The target is a BTB domain-containing protein from Nemorhina.

Target sequence: MHQQFILSRSCELTQASFDALNEMRKQNVLCDVTLLVNNMEIPGHKAVLASYSPYFCAMFTESQQDRIILQGVDPHALKLLIEYLYTSTLEINKENVVDLLTAANLLQLTDVRDACCDYLRTQ

Starting binder sequence: NPLEEMLPVVYDIAVRIMKRLSKKKLARYERAVRAEGDENVLAAFLKAKSMAETGTKFRAETTDEAAQNIELTAALKALKIAMKVESEN

Every structure and every effect on binding described here is a computational prediction, and none has been measured.

Step 1 applies Ile13Trp + Lys80His to the starting binder, our first baseline. Ile13 rests against the target's Leu120, while Lys80 lies along the target's Val98 and Asp99, forming a salt bridge with the latter. The predicted takeaway is that binding deteriorates sharply. The variant cannot be placed reliably on the target. Tryptophan may be too bulky, and histidine, shorter and mostly neutral, is a poor substitute in a salt bridge.

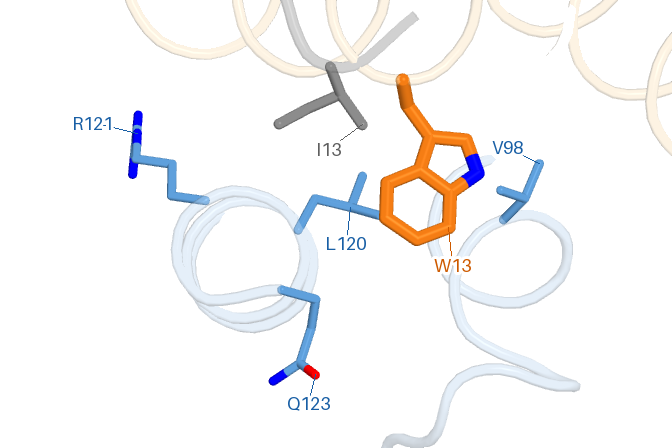
Ile13Trp near target Val98, Leu120, Arg121 and Gln123, with the old side chain gray, the new one orange and target residues blue. Dashes in these pictures mark polar contacts in a single prediction; only those that persist from model to model count as bonds in the text.

Step 2 is Arg20Met + Lys80Thr + Met83Phe. Besides Lys80, this involves Arg20, which hydrogen-bonds to the backbone of target Gln123, and Met83, which contacts target Lys94 and Leu120. Carrying these, the binder is probably far weaker than the baseline. No dependable binding arrangement emerges. Two polar links are removed as a rigid ring arrives, and any of the three could matter.

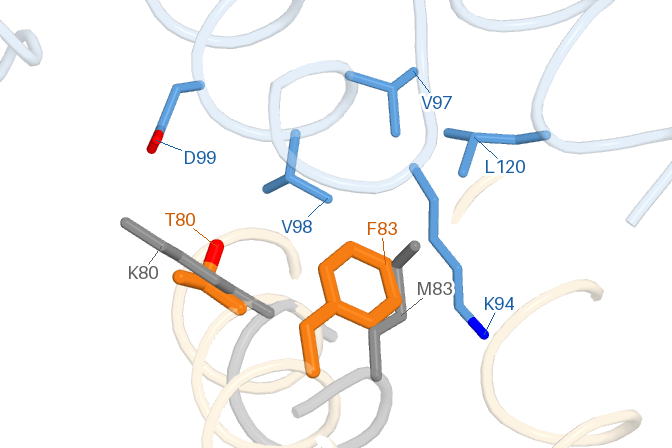
Met83Phe and Lys80Thr, laid onto the earlier design's pose, with target Lys94, Val97, Val98, Asp99 and Leu120.

Step 3 is Leu76Glu + Lys80Asn. Leu76 sits one helical turn from Lys80, nestled against target Val98, Leu101 and Thr102. Modeling suggests that the binder loses much of its affinity. Its position becomes uncertain, plausibly because a charge lands on a largely nonpolar patch while the salt bridge disappears.

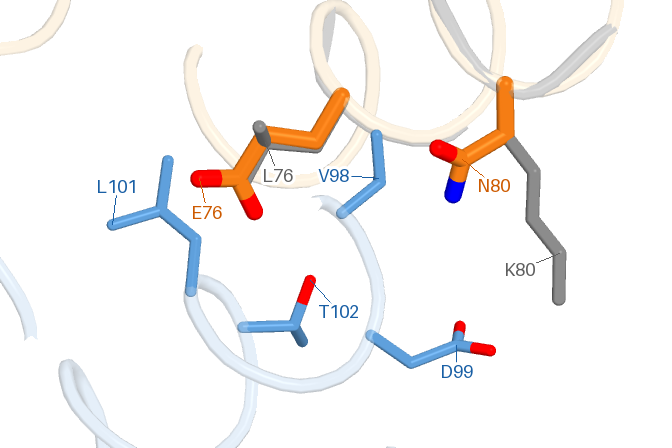
Leu76Glu and Lys80Asn, laid onto the earlier design's pose, with target Val98, Asp99, Leu101 and Thr102.

Step 4, Met6Gly + Arg20Thr, changes both ends of the binder's first helix. Met6 lies across target Leu101, Arg113 and Cys117, and Arg20 reaches the target backbone. The target is expected to be bound worse than by the baseline. Gly6 only grazes Cys117, Thr20 makes no lasting contact, and binder Arg16 loses its hydrogen bond to the backbone of target Arg121. Binder Glu5 also nears the like-charged target Asp114. Binder Val9 and Met83 pick up nonpolar contacts, apparently too little to compensate.

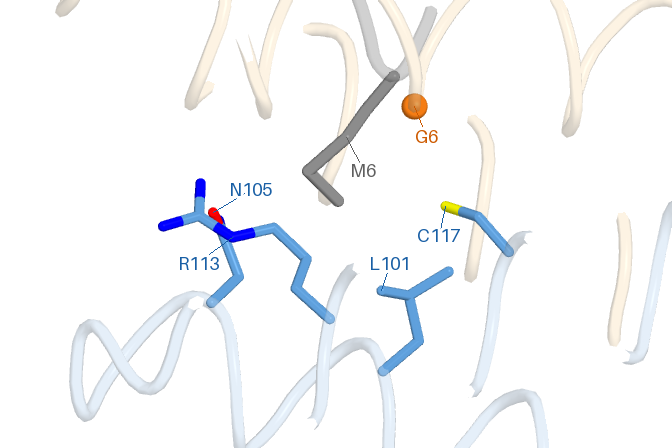
Met6Gly with target Leu101, Asn105, Arg113 and Cys117.

Step 5 is Val9Tyr + Leu72Met. Val9 fits against target Cys117 and Arg121, whereas Leu72 just brushes target Asn105. Here the prediction is that binding deteriorates. Tyr9 leans on Arg121 and hydrogen-bonds to it but gives up Cys117, and Met72 remains marginal. A new hydrogen bond need not be a net gain, and the ring may fit less well than a compact side chain.

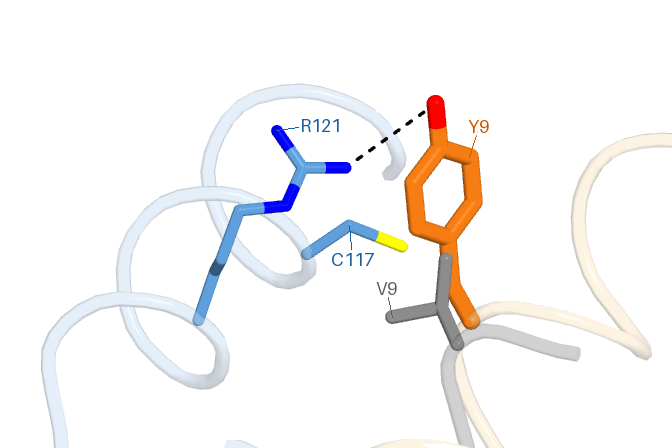
Val9Tyr with target Cys117 and Arg121.

Step 6, Arg20Ile + Leu76Gly, replaces the hydrogen-bond donor to target Gln123 and the leucine covering target Val98, Leu101 and Thr102. This binder is probably much weaker than the baseline. It finds no convincing placement. Isoleucine's side chain cannot donate the bond, and glycine likely leaves the patch bare while loosening the helix.

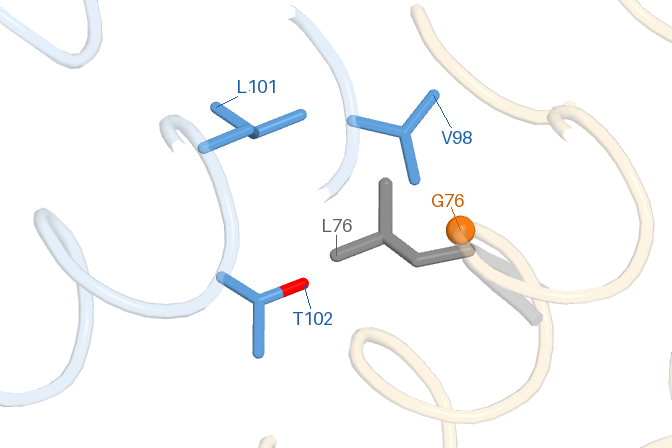
Leu76Gly with target Val98, Leu101 and Thr102.

Step 7 is Leu72Thr + Leu76Val, altering the light contact with target Asn105 and the same nonpolar patch. Modeling indicates a large loss of affinity, and leaves the arrangement of the complex unresolved. Valine is hydrophobic, but may be too short to fill leucine's place. Both new residues also branch at the beta carbon, which helices tend to disfavor.

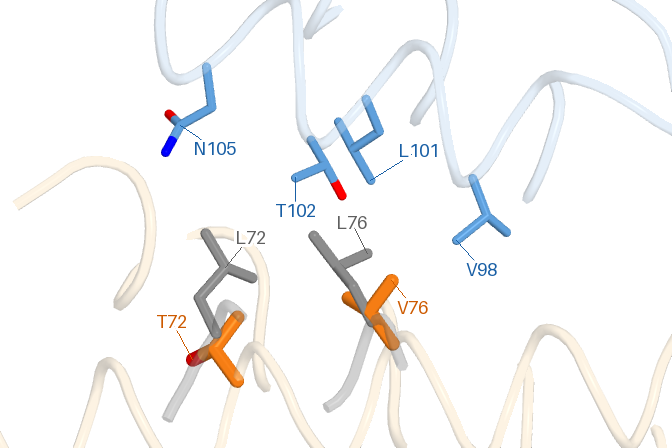
Leu76Val and Leu72Thr with target Val98, Leu101, Thr102 and Asn105.

Step 8 is Val9Ser + Lys80Gly. The old residues contact target Cys117 and Arg121 on one side, and target Val98 and Asp99 on the other. The target is predicted to be bound far worse. Ser9 keeps only a faint contact with Arg121, Gly80 a faint one with Val98, and the salt bridge is gone. Both contacting helices lose their grip together, which likely explains the size of the drop.

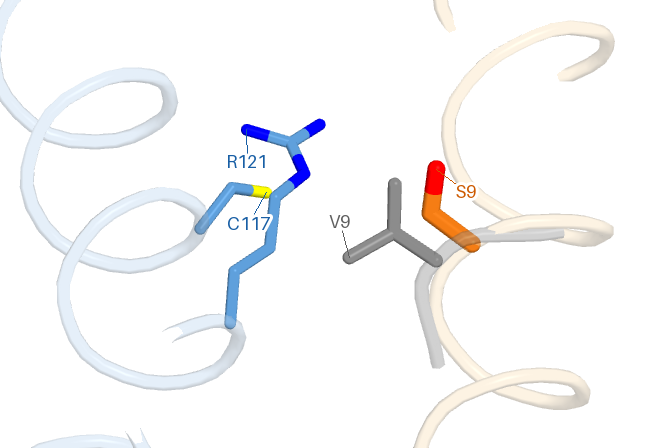
Val9Ser with target Cys117 and Arg121.

Step 9 is Pro2Tyr + Arg20Asn + Leu76Tyr. Pro2 skims target Arg113, Arg20 bonds to target Gln123, and Leu76 covers the patch around target Val98. The computed verdict is a steep decline in binding, with no trustworthy placement. Tyrosine may overfill position 76, and asparagine may fall short of Gln123, though the effects cannot be separated.

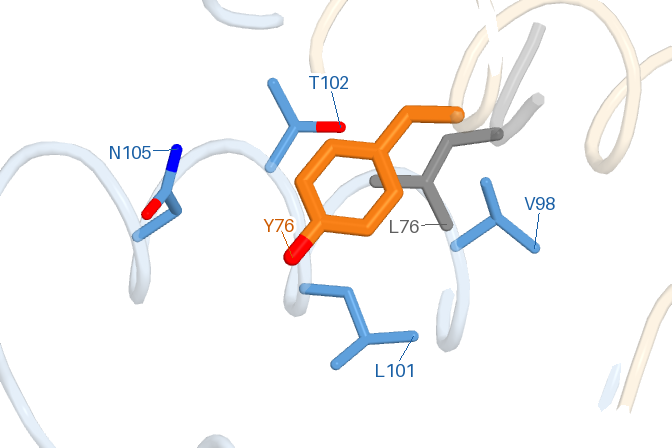
Leu76Tyr with target Val98, Leu101, Thr102 and Asn105.

Step 10 is Arg16Tyr + Asn69Asp. Arg16 hydrogen-bonds to the backbone of target Arg121, and Asn69 to target Asn105. Carrying this pair, the binder is probably far weaker than the baseline. Where it would sit is unclear. Tyrosine lacks arginine's flexible reach, and aspartate can accept hydrogen bonds but no longer donate them, so both links may be lost.

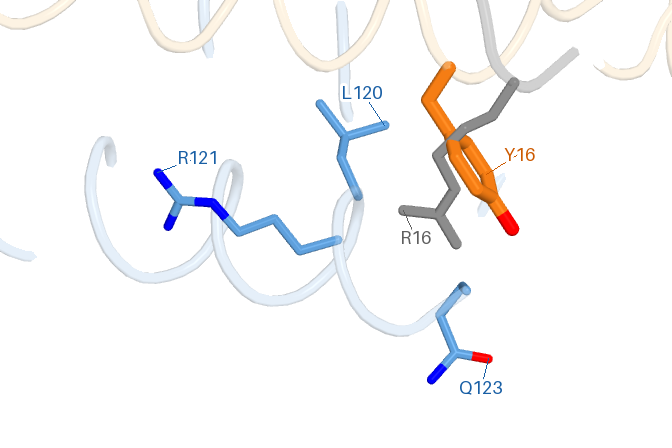
Arg16Tyr with target Leu120, Arg121 and Gln123.

Step 11 is Ile13Val + Leu72Gln. Ile13 contacts target Leu120, and Leu72 lies at the fringe of target Asn105. Modeling suggests that the binder gains affinity, and this variant becomes the baseline. Val13 keeps Leu120, Gln72 still only brushes Asn105, and binder Arg16 adds a hydrogen bond to the backbone of Leu120. The smaller valine may let the helix settle, or glutamine may suit its polar neighbor better.

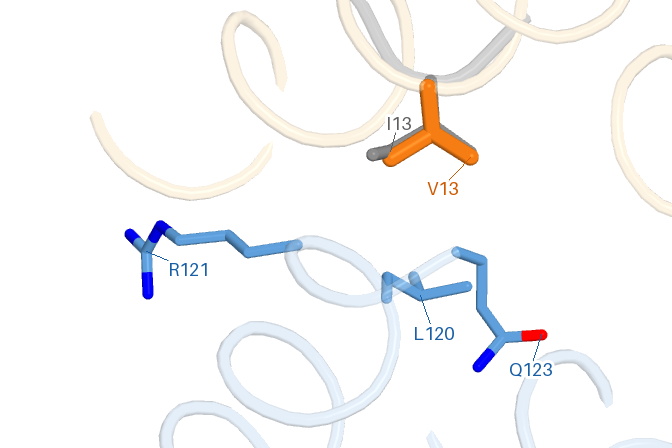
Ile13Val with target Leu120, Arg121 and Gln123.

Step 12 is Val9Ala + Val13Leu. Val9 touches target Cys117 and Arg121, and Val13, a turn away, touches target Leu120. The target is expected to be bound better than by the baseline, so both substitutions are carried forward. Ala9 preserves its partners, and Leu13 extends to target Gln123 as well as Leu120, although binder Met83 lets go of Leu120. Leucine's longer reach may help, as may the fact that both new residues favor helices.

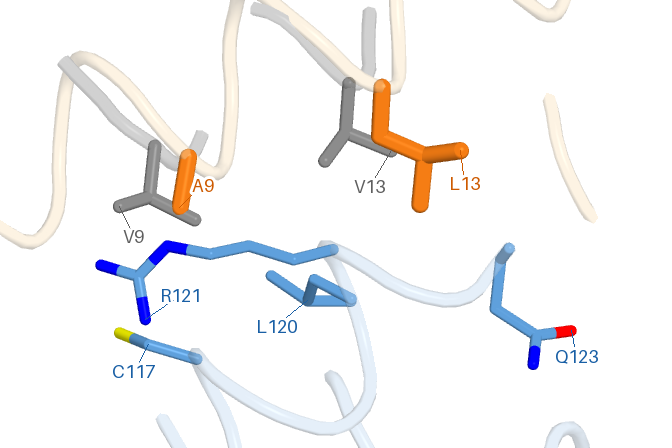
Val9Ala and Val13Leu with target Cys117, Leu120, Arg121 and Gln123.

Step 13 is Ala9Val + Arg28Lys. Ala9 sits against target Cys117 and Arg121, while Arg28, on the second helix, has no regular target partner. The predicted takeaway is that binding holds about steady, and the baseline stays. Val9 adds target Leu120, and Lys28 remains out of contact. Binder Glu5 moves away from target Asp114, but binder Met83 loses a contact with target Val97. Position 9 seems to accept either small nonpolar residue.

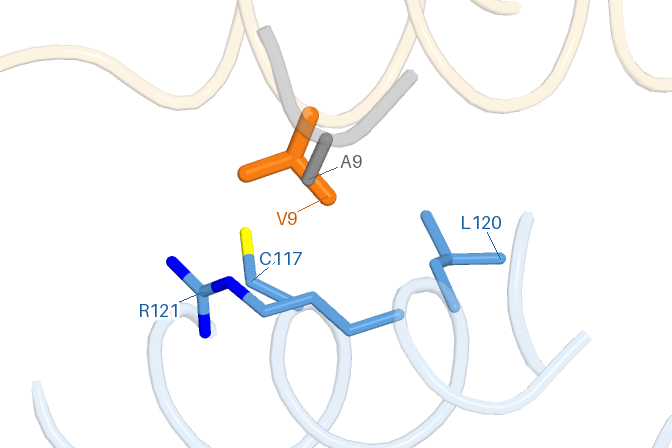
Ala9Val with target Cys117, Leu120 and Arg121.

Step 14 is Pro8Ala + Ala9Val + Thr73Leu. Ala9 has the same partners as before, and neither Pro8 nor Thr73 consistently touches the target. This binder is probably stronger than the baseline, and replaces it. Val9 again adds target Leu120, binder Glu5 again leaves target Asp114, Leu73 grazes target Thr102, and Ala8 makes no contact. Since Ala9Val brought no clear gain in step 13, the other two substitutions are the likelier source. Removing a proline from within the first helix could steady it, and leucine favors a helix more than threonine does.

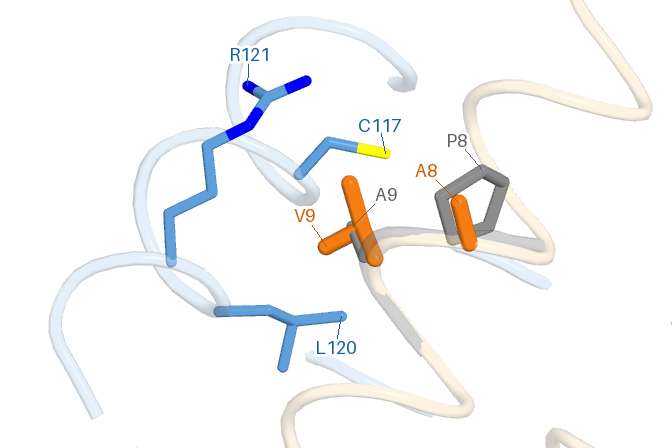
Ala9Val and Pro8Ala with target Cys117, Leu120 and Arg121.

Step 15 is Tyr29Phe + Glu39Pro + Phe45Tyr, in the binder's second and third helices, where none of the three holds a target contact. Modeling suggests that the binder roughly retains its affinity, and the baseline is unchanged. The new residues also stay clear of the target, which probably explains the lack of effect.

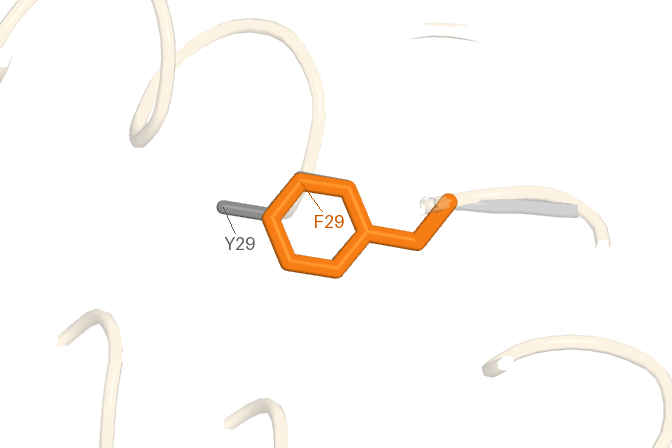
Tyr29Phe, with no target residue close enough to be drawn.

Step 16 is Lys80Asp + Glu86Ala. Lys80 contacts target Val98 and pairs with target Asp99, while Glu86 lightly touches target Lys94. The target is predicted to be bound far worse than by the baseline. No reliable complex emerges. The likely cause is the charge reversal, which would set one aspartate against another, although Glu86Ala may contribute.

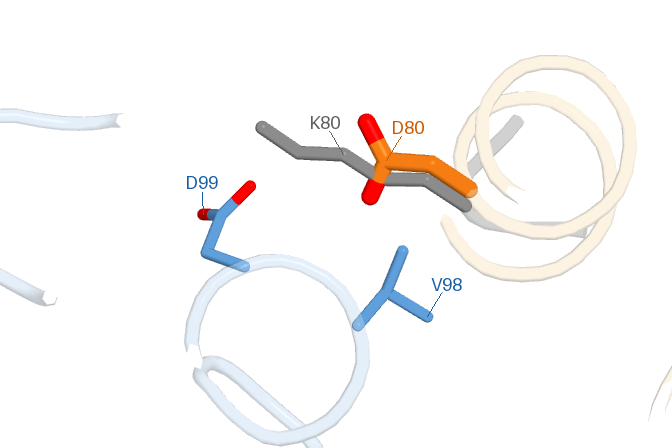
Lys80Asp with target Val98 and Asp99.

Step 17 is Met6Asp + Arg20Val. Met6 spans target Leu101, Arg113 and Cys117, and Arg20 bonds to the backbone of target Gln123. The prediction is that binding deteriorates greatly. Asp6 keeps Cys117 and forms a salt bridge with Arg113, and binder Glu86 gains another with target Lys94. However, the Leu101 contact is lost and Val20 has no stable partner. The new charge pairs apparently cannot repay the lost nonpolar contact and backbone bond.

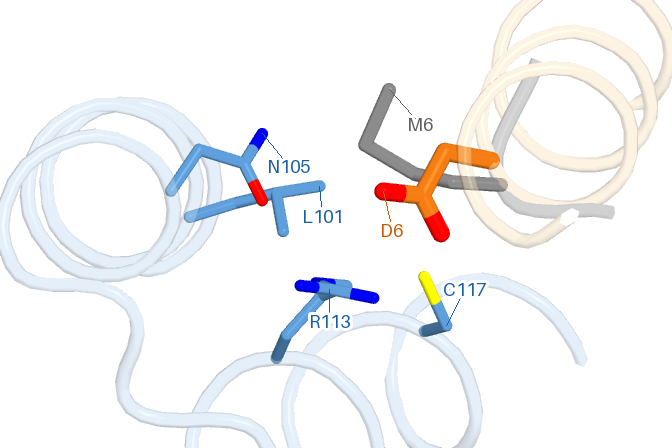
Met6Asp with target Leu101, Asn105, Arg113 and Cys117.

The best design overall comes from step 14. It differs from the start by Pro8Ala + Ile13Leu + Leu72Gln + Thr73Leu and is predicted to bind far better, with a confidently modeled interface.

Final binder sequence: NPLEEMLAVVYDLAVRIMKRLSKKKLARYERAVRAEGDENVLAAFLKAKSMAETGTKFRAETTDEAAQNIEQLAALKALKIAMKVESEN

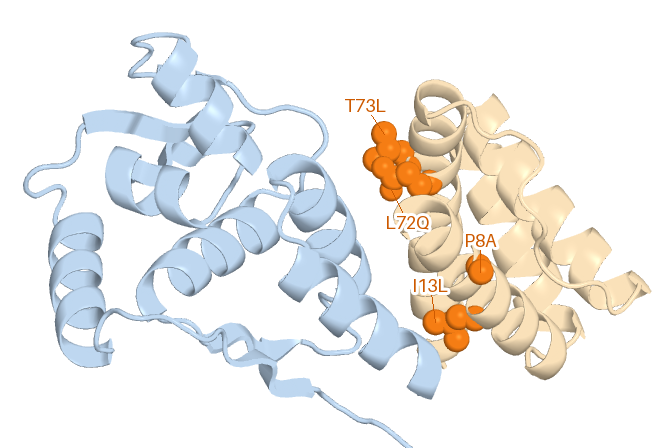
The whole final complex, with the target pale blue, the binder pale orange and side chains that differ from the start as orange spheres.

For this target, the predictions favor a binder that presents two helices, with well-fitted nonpolar side chains flanked by polar links. Because substitutions always came in groups, each positional preference is an inference. On the first helix, they favor methionine at 6 against target Leu101, Arg113 and Cys117, valine or alanine at 9 against Cys117 and Arg121, and a medium aliphatic residue such as leucine at 13 against Leu120. Arginines at 16 and 20 supply long hydrogen-bond donors for the target backbone at Leu120, Arg121 and Gln123. Position 8 may do better without proline.

On the fourth helix, the predictions favor leucine at 76 against target Val98, Leu101 and Thr102, and lysine at 80 paired with target Asp99. Every variant replacing either is predicted to bind far worse. Binder Leu79 adds contact with target Val98 and Leu120, Met83 meets target Lys94, and Gln72 hydrogen-bonds to target Asn105 in the final model. The changes to avoid are aromatic rings at 9, 13 or 76, glycine or acidic residues at 6, 76 or 80, and loss of either contacting arginine.